Target, the flagellar assembly factor FliW from Ammoniphilus: MIIITPMFGQVEVEESRVISFPNGVPGFPDSKTFVFMDLPDTSFQIMQSTEDELYFFVINPFEFFKKYEIVIPDAVIESLKIQKEEDVAIYNIVTIKDDLSQSTANMQAPIIINARSCQGKQHVLSDSKYSIRQPLFTPIAAQAVSE

Starting nanobody (VHH): QVQLQESGGGLVQAGGSLRLSCAASGNISSFLLVGWYRQAPGKERELVASIFSSGYTYYADSVKGRFTISRDNAKNTVYLQMNSLKPEDTAVYYCAAIDPAKHSGGGSGGTGMDYWGQGTQVTVSS

Predicted complex (target, then binder):
């Protein structure tokens, strides 16, 4: 299928790459089909609507935070038809700043995707120990103090 | 408010060249992306070329090898060098940008381009 993207123009995508969000995403309940595309020369990706020009900036949280852990509830496993851990992809929505180095990610509400069933959901973690505005890039001085 | 202003359009013979300029009132180096779009009569607007803040460039297949996008931060301007022009390149050309500042206030994405220029006509006669 051909989709219209703000950043890359018309892009041909295989229908097997389209991820269904049956309940949409929070704030956009009627936006139900998305594809994920790399943003060149960055660690970010674009979660692009296939139905309009709506898009979100996202990251793979494990590339930024090696100790990030989520427990996927049985209800979410069943609704996404997850059978194998290897079929699960995780993304977190990013708030971009003027200076990209000051960008933050919502670590409390990961996007959980079953790549085999092509279904996704933004899931709010029941334990709120993670930040909704986690800095992606820690200043060197702050890192030294934490050690 | 950020304003984008295109210039350099005009009438040119097939095989000729034109250079379009997109001057910004804001700091062009702060944009994530600046792109050139075009719209021919009776057709939908299409992306022609874009340049990212990283320096990465994208070109539509129909213009690849003939058009070059570039950025001059000192002049606060993005250029589209159009060589080997064809009659099918005839369109109104628009400059547009994605501005991360529009996304920082609570938005984590956007819809379309954040700013558009007024357009400049390019006409290629055969």
């Amino acid at each position: 299928m051909i989709i219209i993207t703000p950043m890359f123009g018309q892009v041909e995508v295989e229908e097997s790459r389209v991820i269904s969000f049956p309940n949409g995403v929070p704030g956009f309940p009627d936006s139900k089909t998305f594809v994920f595309m790399d943003l060149p020369d960055t660690s970010f990706q674009i979660m692009q609507s296939t139905e309009d020009e709506l898009y979100f900036f996202v990251i793979n949280p494990f590339e930024f935070f090696k100790k990030y852990e989520i427990v996927i509830p049985d209800a979410v496993i069943e609704s996404l038809k997850i059978q194998k851990e290897e079929d699960v992809a995780i993304y977190n929505i990013v708030t971009i700043k003027d200076d990209l180095s000051q960008s933050t990610a919502n670590m409390q509400a990961p996007i959980i995707i079953n790549a085999r069933s092509c279904q996704g959901k933004q899931h709010v973690l029941s334990d709120s120990k993670y930040s909704i505005r986690q800095p992606l890039f820690t200043p060197i001085a702050a890192q030294a103090v934490s050690e | 408010q950020v304003q984008l202003q295109e210039s350099g359009g005009g009438l040119v013979q097939a095989g000729g060249s034109l250079r379009l300029s997109c001057a910004a009132s804001g700091n062009i180096s702060s944009f994530l992306l600046v792109g050139w779009y075009r719209q021919a009569p009776g057709k939908e607007r299409e992306l022609v070329a874009s340049i990212f803040s990283s320096g990465y460039t994208y070109y539509a297949d129909s213009v690849k090898g003939r058009f070059t996008i570039s950025r001059d931060n000192a002049k606060n301007t993005v250029y589209l060098q159009m060589n080997s022009l064809k009659p099918e390149d005839t369109a109104v050309y628009y400059c547009a940008a994605i501005d991360p500042a529009k996304h920082s206030g609570g938005g984590s994405g956007g819809t379309g381009m954040d700013y558009w220029g007024q357009g400049t006509q390019v006409t290629v006669s055969s």

The site combines a FliW strand, around Y55 and F57, with several loops. The binder's glycine-rich CDR3 lies along that strand, with backbone hydrogen bonds from S108 to target F57 and from G110 to target Y55. Binder residues Y37, L47, F52 and Y58 gather around the target's P6–G9 loop, while binder D99 sits near the like charge of target D98.

Numbering is sequential along each chain, not by an antibody scheme, and all substitutions are in the binder. Every structure and effect on binding here comes from computation rather than experiment. Each variant is compared with the template, meaning the best design so far.

When S30→N and A101→E are introduced into the template, predicted binding declines. S30 in CDR1 and A101 in CDR3 both graze target D98. The variant has no reliable pose, but a plausible problem is that glutamate adds negative charge where two aspartates already meet.

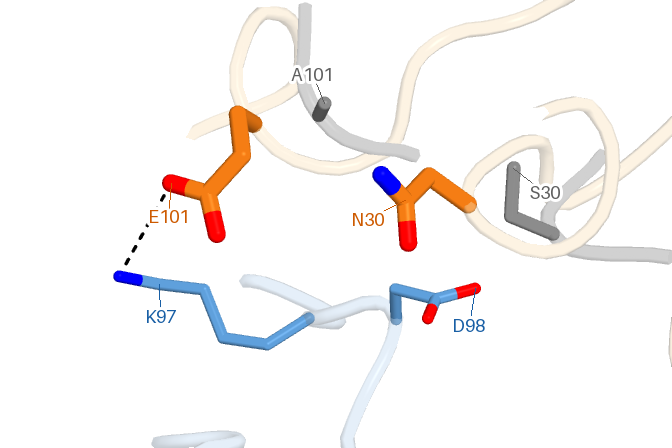
S30→N and A101→E near target K97 and D98, with old side chains in gray, new ones in orange and target residues in blue. These views use one predicted model apiece and draw its polar contacts as dashes; only those that persist from model to model count as bonds in the text.

The complex bearing Y56→R and H103→F is predicted to be looser than the template's. Y56 in CDR2 rests against target P40, and H103 in CDR3 against target F57. Neither replacement can be placed with confidence, and either could be responsible.

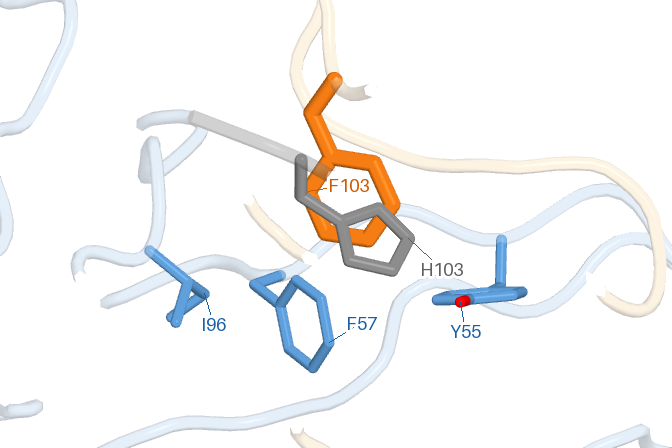
H103→F with target Y55, F57 and I96.

For the L32→G, S108→D variant, computed affinity declines. Glycine removes the CDR1 side chain that leans on target F57, while aspartate puts a charge where CDR3 pairs with a largely hydrophobic strand. Both could be costly, though the new arrangement is uncertain.

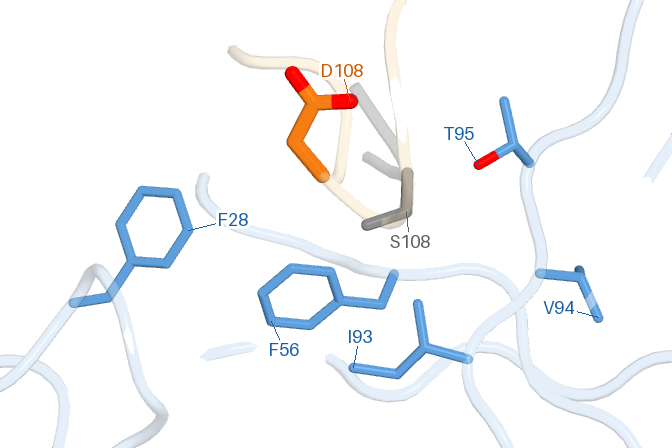
S108→D with target F28, F56 and I93–T95.

With S50→L and S108→N, the expected strength of binding shrinks. S50 in CDR2 only brushes target M7, and S108 bonds to the backbone of target F57. Larger residues may crowd these spots, but there is no dependable model to check that against.

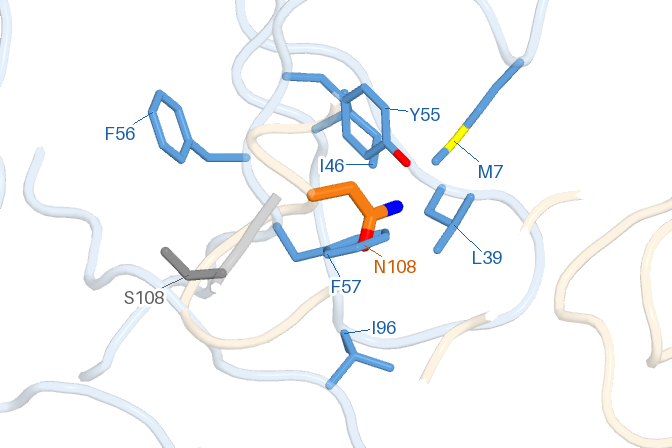
S108→N overlaid on the template's pose, with target Y55, F56 and F57.

Putting G55→H into the template weakens modelled binding. This CDR2 glycine has no stable contact with FliW and the histidine's placement is unresolved, so contacts don't explain the result.

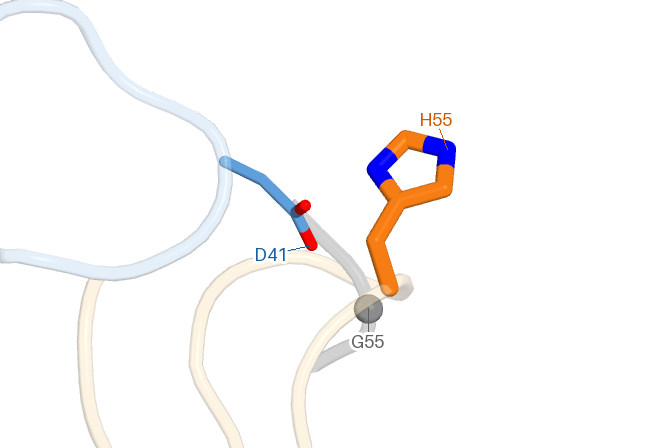
G55→H overlaid on the template's pose, near target D41.

The complex carrying Y56→F is predicted to be about as tight as the template's. The ring still lies on target P40 and now also meets target D41, which suggests that the hydroxyl contributes little. The template keeps its tyrosine.

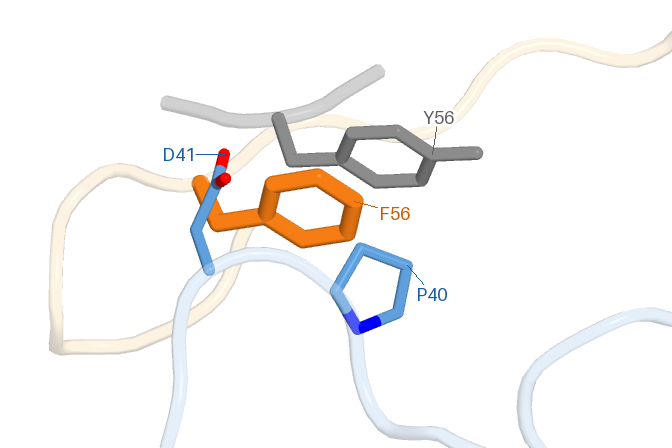
Y56→F beside target P40 and D41.

For the G109→S variant, predicted affinity falls. In the template, this CDR3 glycine skims target Y55, F56 and F57. The serine cannot be positioned reliably, but its hydroxyl may be poorly satisfied among aromatic side chains.

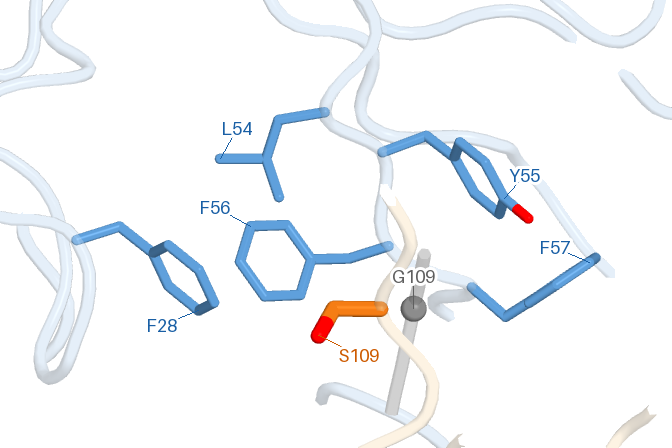
G109→S with target F28 and L54–F57.

For L32→Y with A101→G, computed binding strength drops. Tyrosine is bulkier than the leucine that sits against target F57, and glycine adds flexibility to CDR3 near target D98. Without a trustworthy pose, either explanation is a guess.

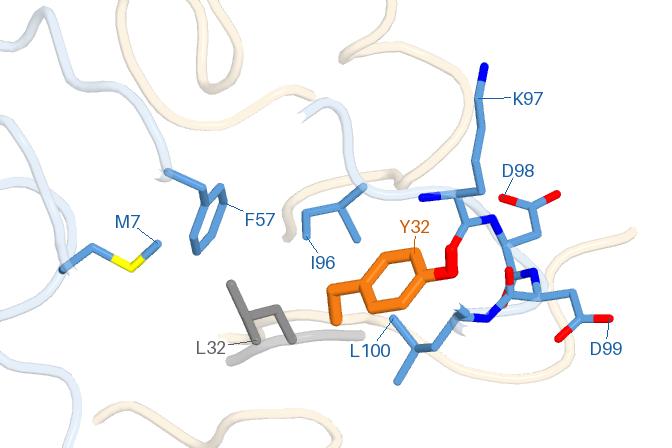
L32→Y with target M7, F57 and the I96–L100 stretch.

When S50→G and G107→P go into the template, binding is predicted to decline. The original residues make only glancing contact, S50 with target M7 and G107 with target T95. Proline might restrict how CDR3 approaches the strand, but the variant's geometry is unclear and the two effects can't be separated.

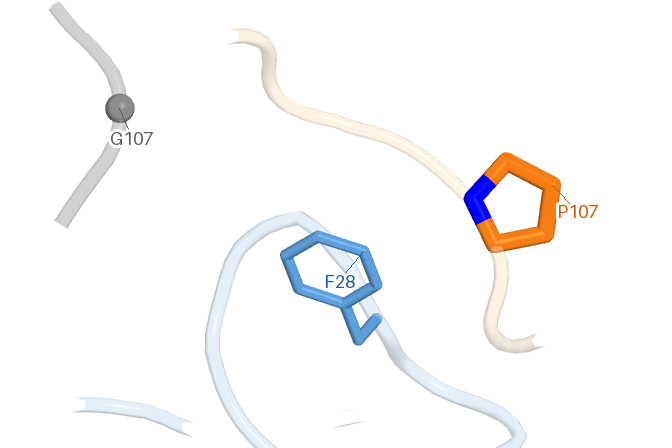
G107→P overlaid on the template's pose, near target F28.

The binder bearing G109→I and G112→K is expected to form a looser complex. Both CDR3 glycines lie lightly against FliW, G109 along target Y55–F57 and G112 by target P6, E53 and Y55. No convincing pose emerges, perhaps because one or both spots lack room for a large side chain.

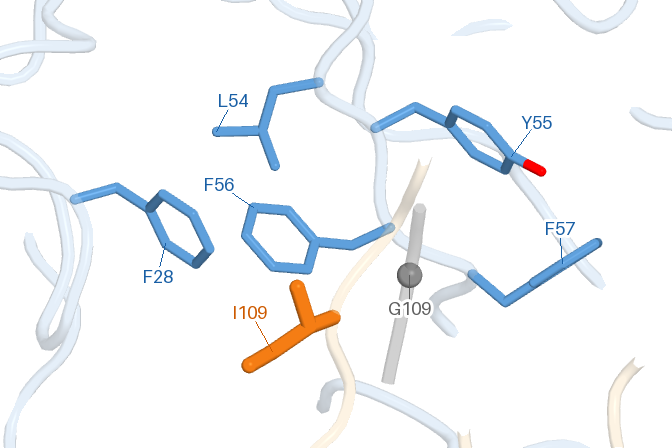
G109→I with target F28 and L54–F57.

For the S108→Y, T111→F variant, modelled affinity declines. S108 pairs with the backbone of target F57, and T111 rests on target E53. Added aromatic rings could keep CDR3 from lying close to the strand, although where they end up is uncertain.

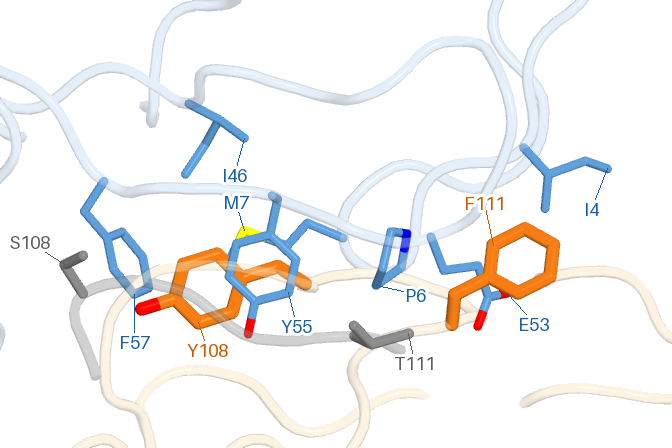
S108→Y and T111→F overlaid on the template's pose, with target P6, M7, E53, Y55 and F57.

With S108→A and G109→A, the predicted strength of binding grows. Position 108 gives up its backbone hydrogen bond to target F57 and keeps only light contacts with target Y55–F57 and I93–T95. A109, however, settles against target F28 and F56, where glycine merely skimmed the strand. Binder L32 also picks up target L39.

A methyl group at 109 may suit this aromatic patch by being both small and nonpolar, which would fit the serine and isoleucine results. Still, neither alanine is tested alone, so the gain belongs to the pair. Both enter the template.

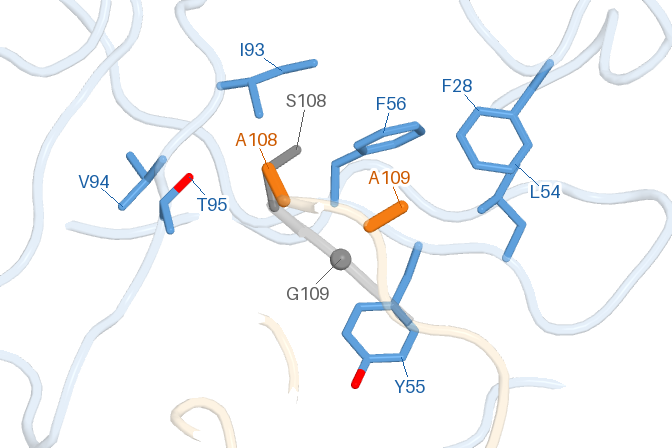
S108→A and G109→A with target F28, L54–F56 and I93–T95.

When Y58→H is introduced into this template, predicted binding improves greatly. Like the tyrosine, the CDR2 histidine lies against target F8 and hydrogen-bonds to its backbone. The differences are elsewhere: binder S50 gains a hydrogen bond to the backbone of target M7, and binder M113 loses contact with target P6. The smaller ring may let the target loop seat better against CDR2, though the contacts hardly explain so large a gain. H58 is carried forward.

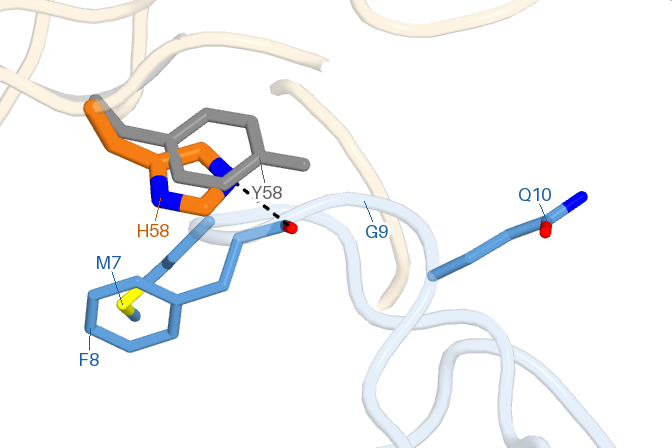
Y58→H beside target M7, F8, G9 and Q10.

The complex bearing F31→R and G110→L is computed to be tighter than the template's. F31 in CDR1 has no consistent partner, whereas arginine forms a salt bridge with target D98. In CDR3, L110 keeps the glycine's backbone hydrogen bond to target Y55 and adds hydrophobic packing against target Y55 and F57.

Binder L32 now also contacts target I96 and D98, with a backbone hydrogen bond to the latter. In exchange, binder F52, I98 and P100 lose their packing on target F8, M7 and I96, respectively. Both substitutions make chemical sense, but their shares are unknown. The template takes both.

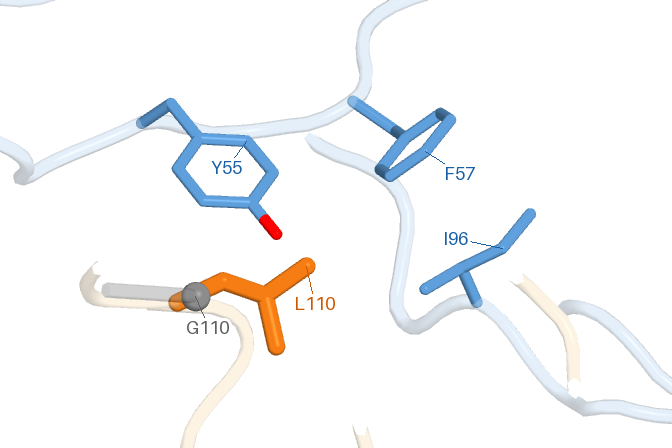
G110→L with target Y55, F57 and I96.

For the G112→P variant, predicted affinity falls sharply. In the current template, G112 makes backbone hydrogen bonds with target E53 and Y55. Proline has no amide hydrogen to donate and restricts backbone angles, so it probably disrupts this pairing, although no reliable pose confirms it. The glycine stays.

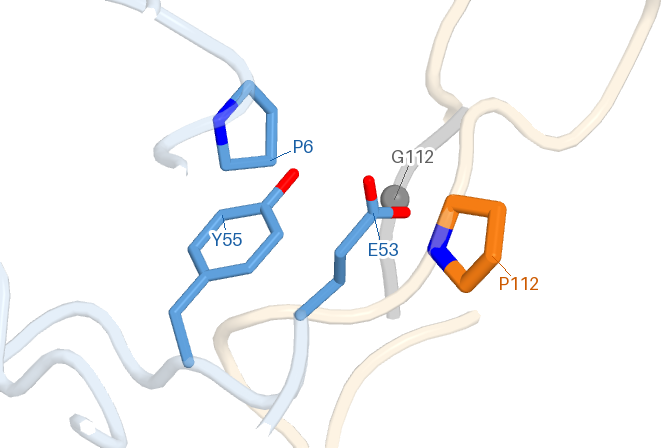
G112→P overlaid on the template's pose, with target P6, E53 and Y55.

The best design overall carries F31→R, Y58→H, S108→A, G109→A and G110→L, and is predicted to bind far better than the starting nanobody.

Its sequence: QVQLQESGGGLVQAGGSLRLSCAASGNISSRLLVGWYRQAPGKERELVASIFSSGYTHYADSVKGRFTISRDNAKNTVYLQMNSLKPEDTAVYYCAAIDPAKHSGGGAALTGMDYWGQGTQVTVSS

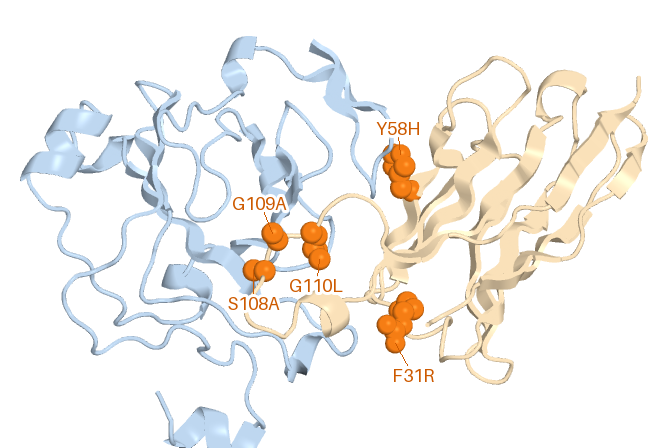
The whole final complex, with FliW in pale blue, the nanobody in pale orange and side chains that differ from the start as orange spheres.

Against FliW, the predictions favor a CDR3 that follows the target strand, bonding through the backbone at binder positions 110 and 112. The preferred pattern is alanine at 108 and 109, the latter facing target F28 and F56, then leucine at 110 over target Y55 and F57, and glycine at 112.

At the target's P6–G9 loop, they favor hydrogen bonds to the backbone from binder Y37, S50 and especially a histidine at 58, with hydrophobic support from binder L33, L47 and F52. Either tyrosine or phenylalanine serves at binder position 56, against target P40. Near target D98, the favored design offers a positive charge at 31 and keeps leucine at 32, which also covers target F57 and I96.

The clearest things to avoid in the binder are proline at 112, serine at 109 and histidine at 55. Paired substitutions argue more tentatively against larger side chains at 108 and 109, replacing L32 with glycine or tyrosine, and adding negative charge near target D98.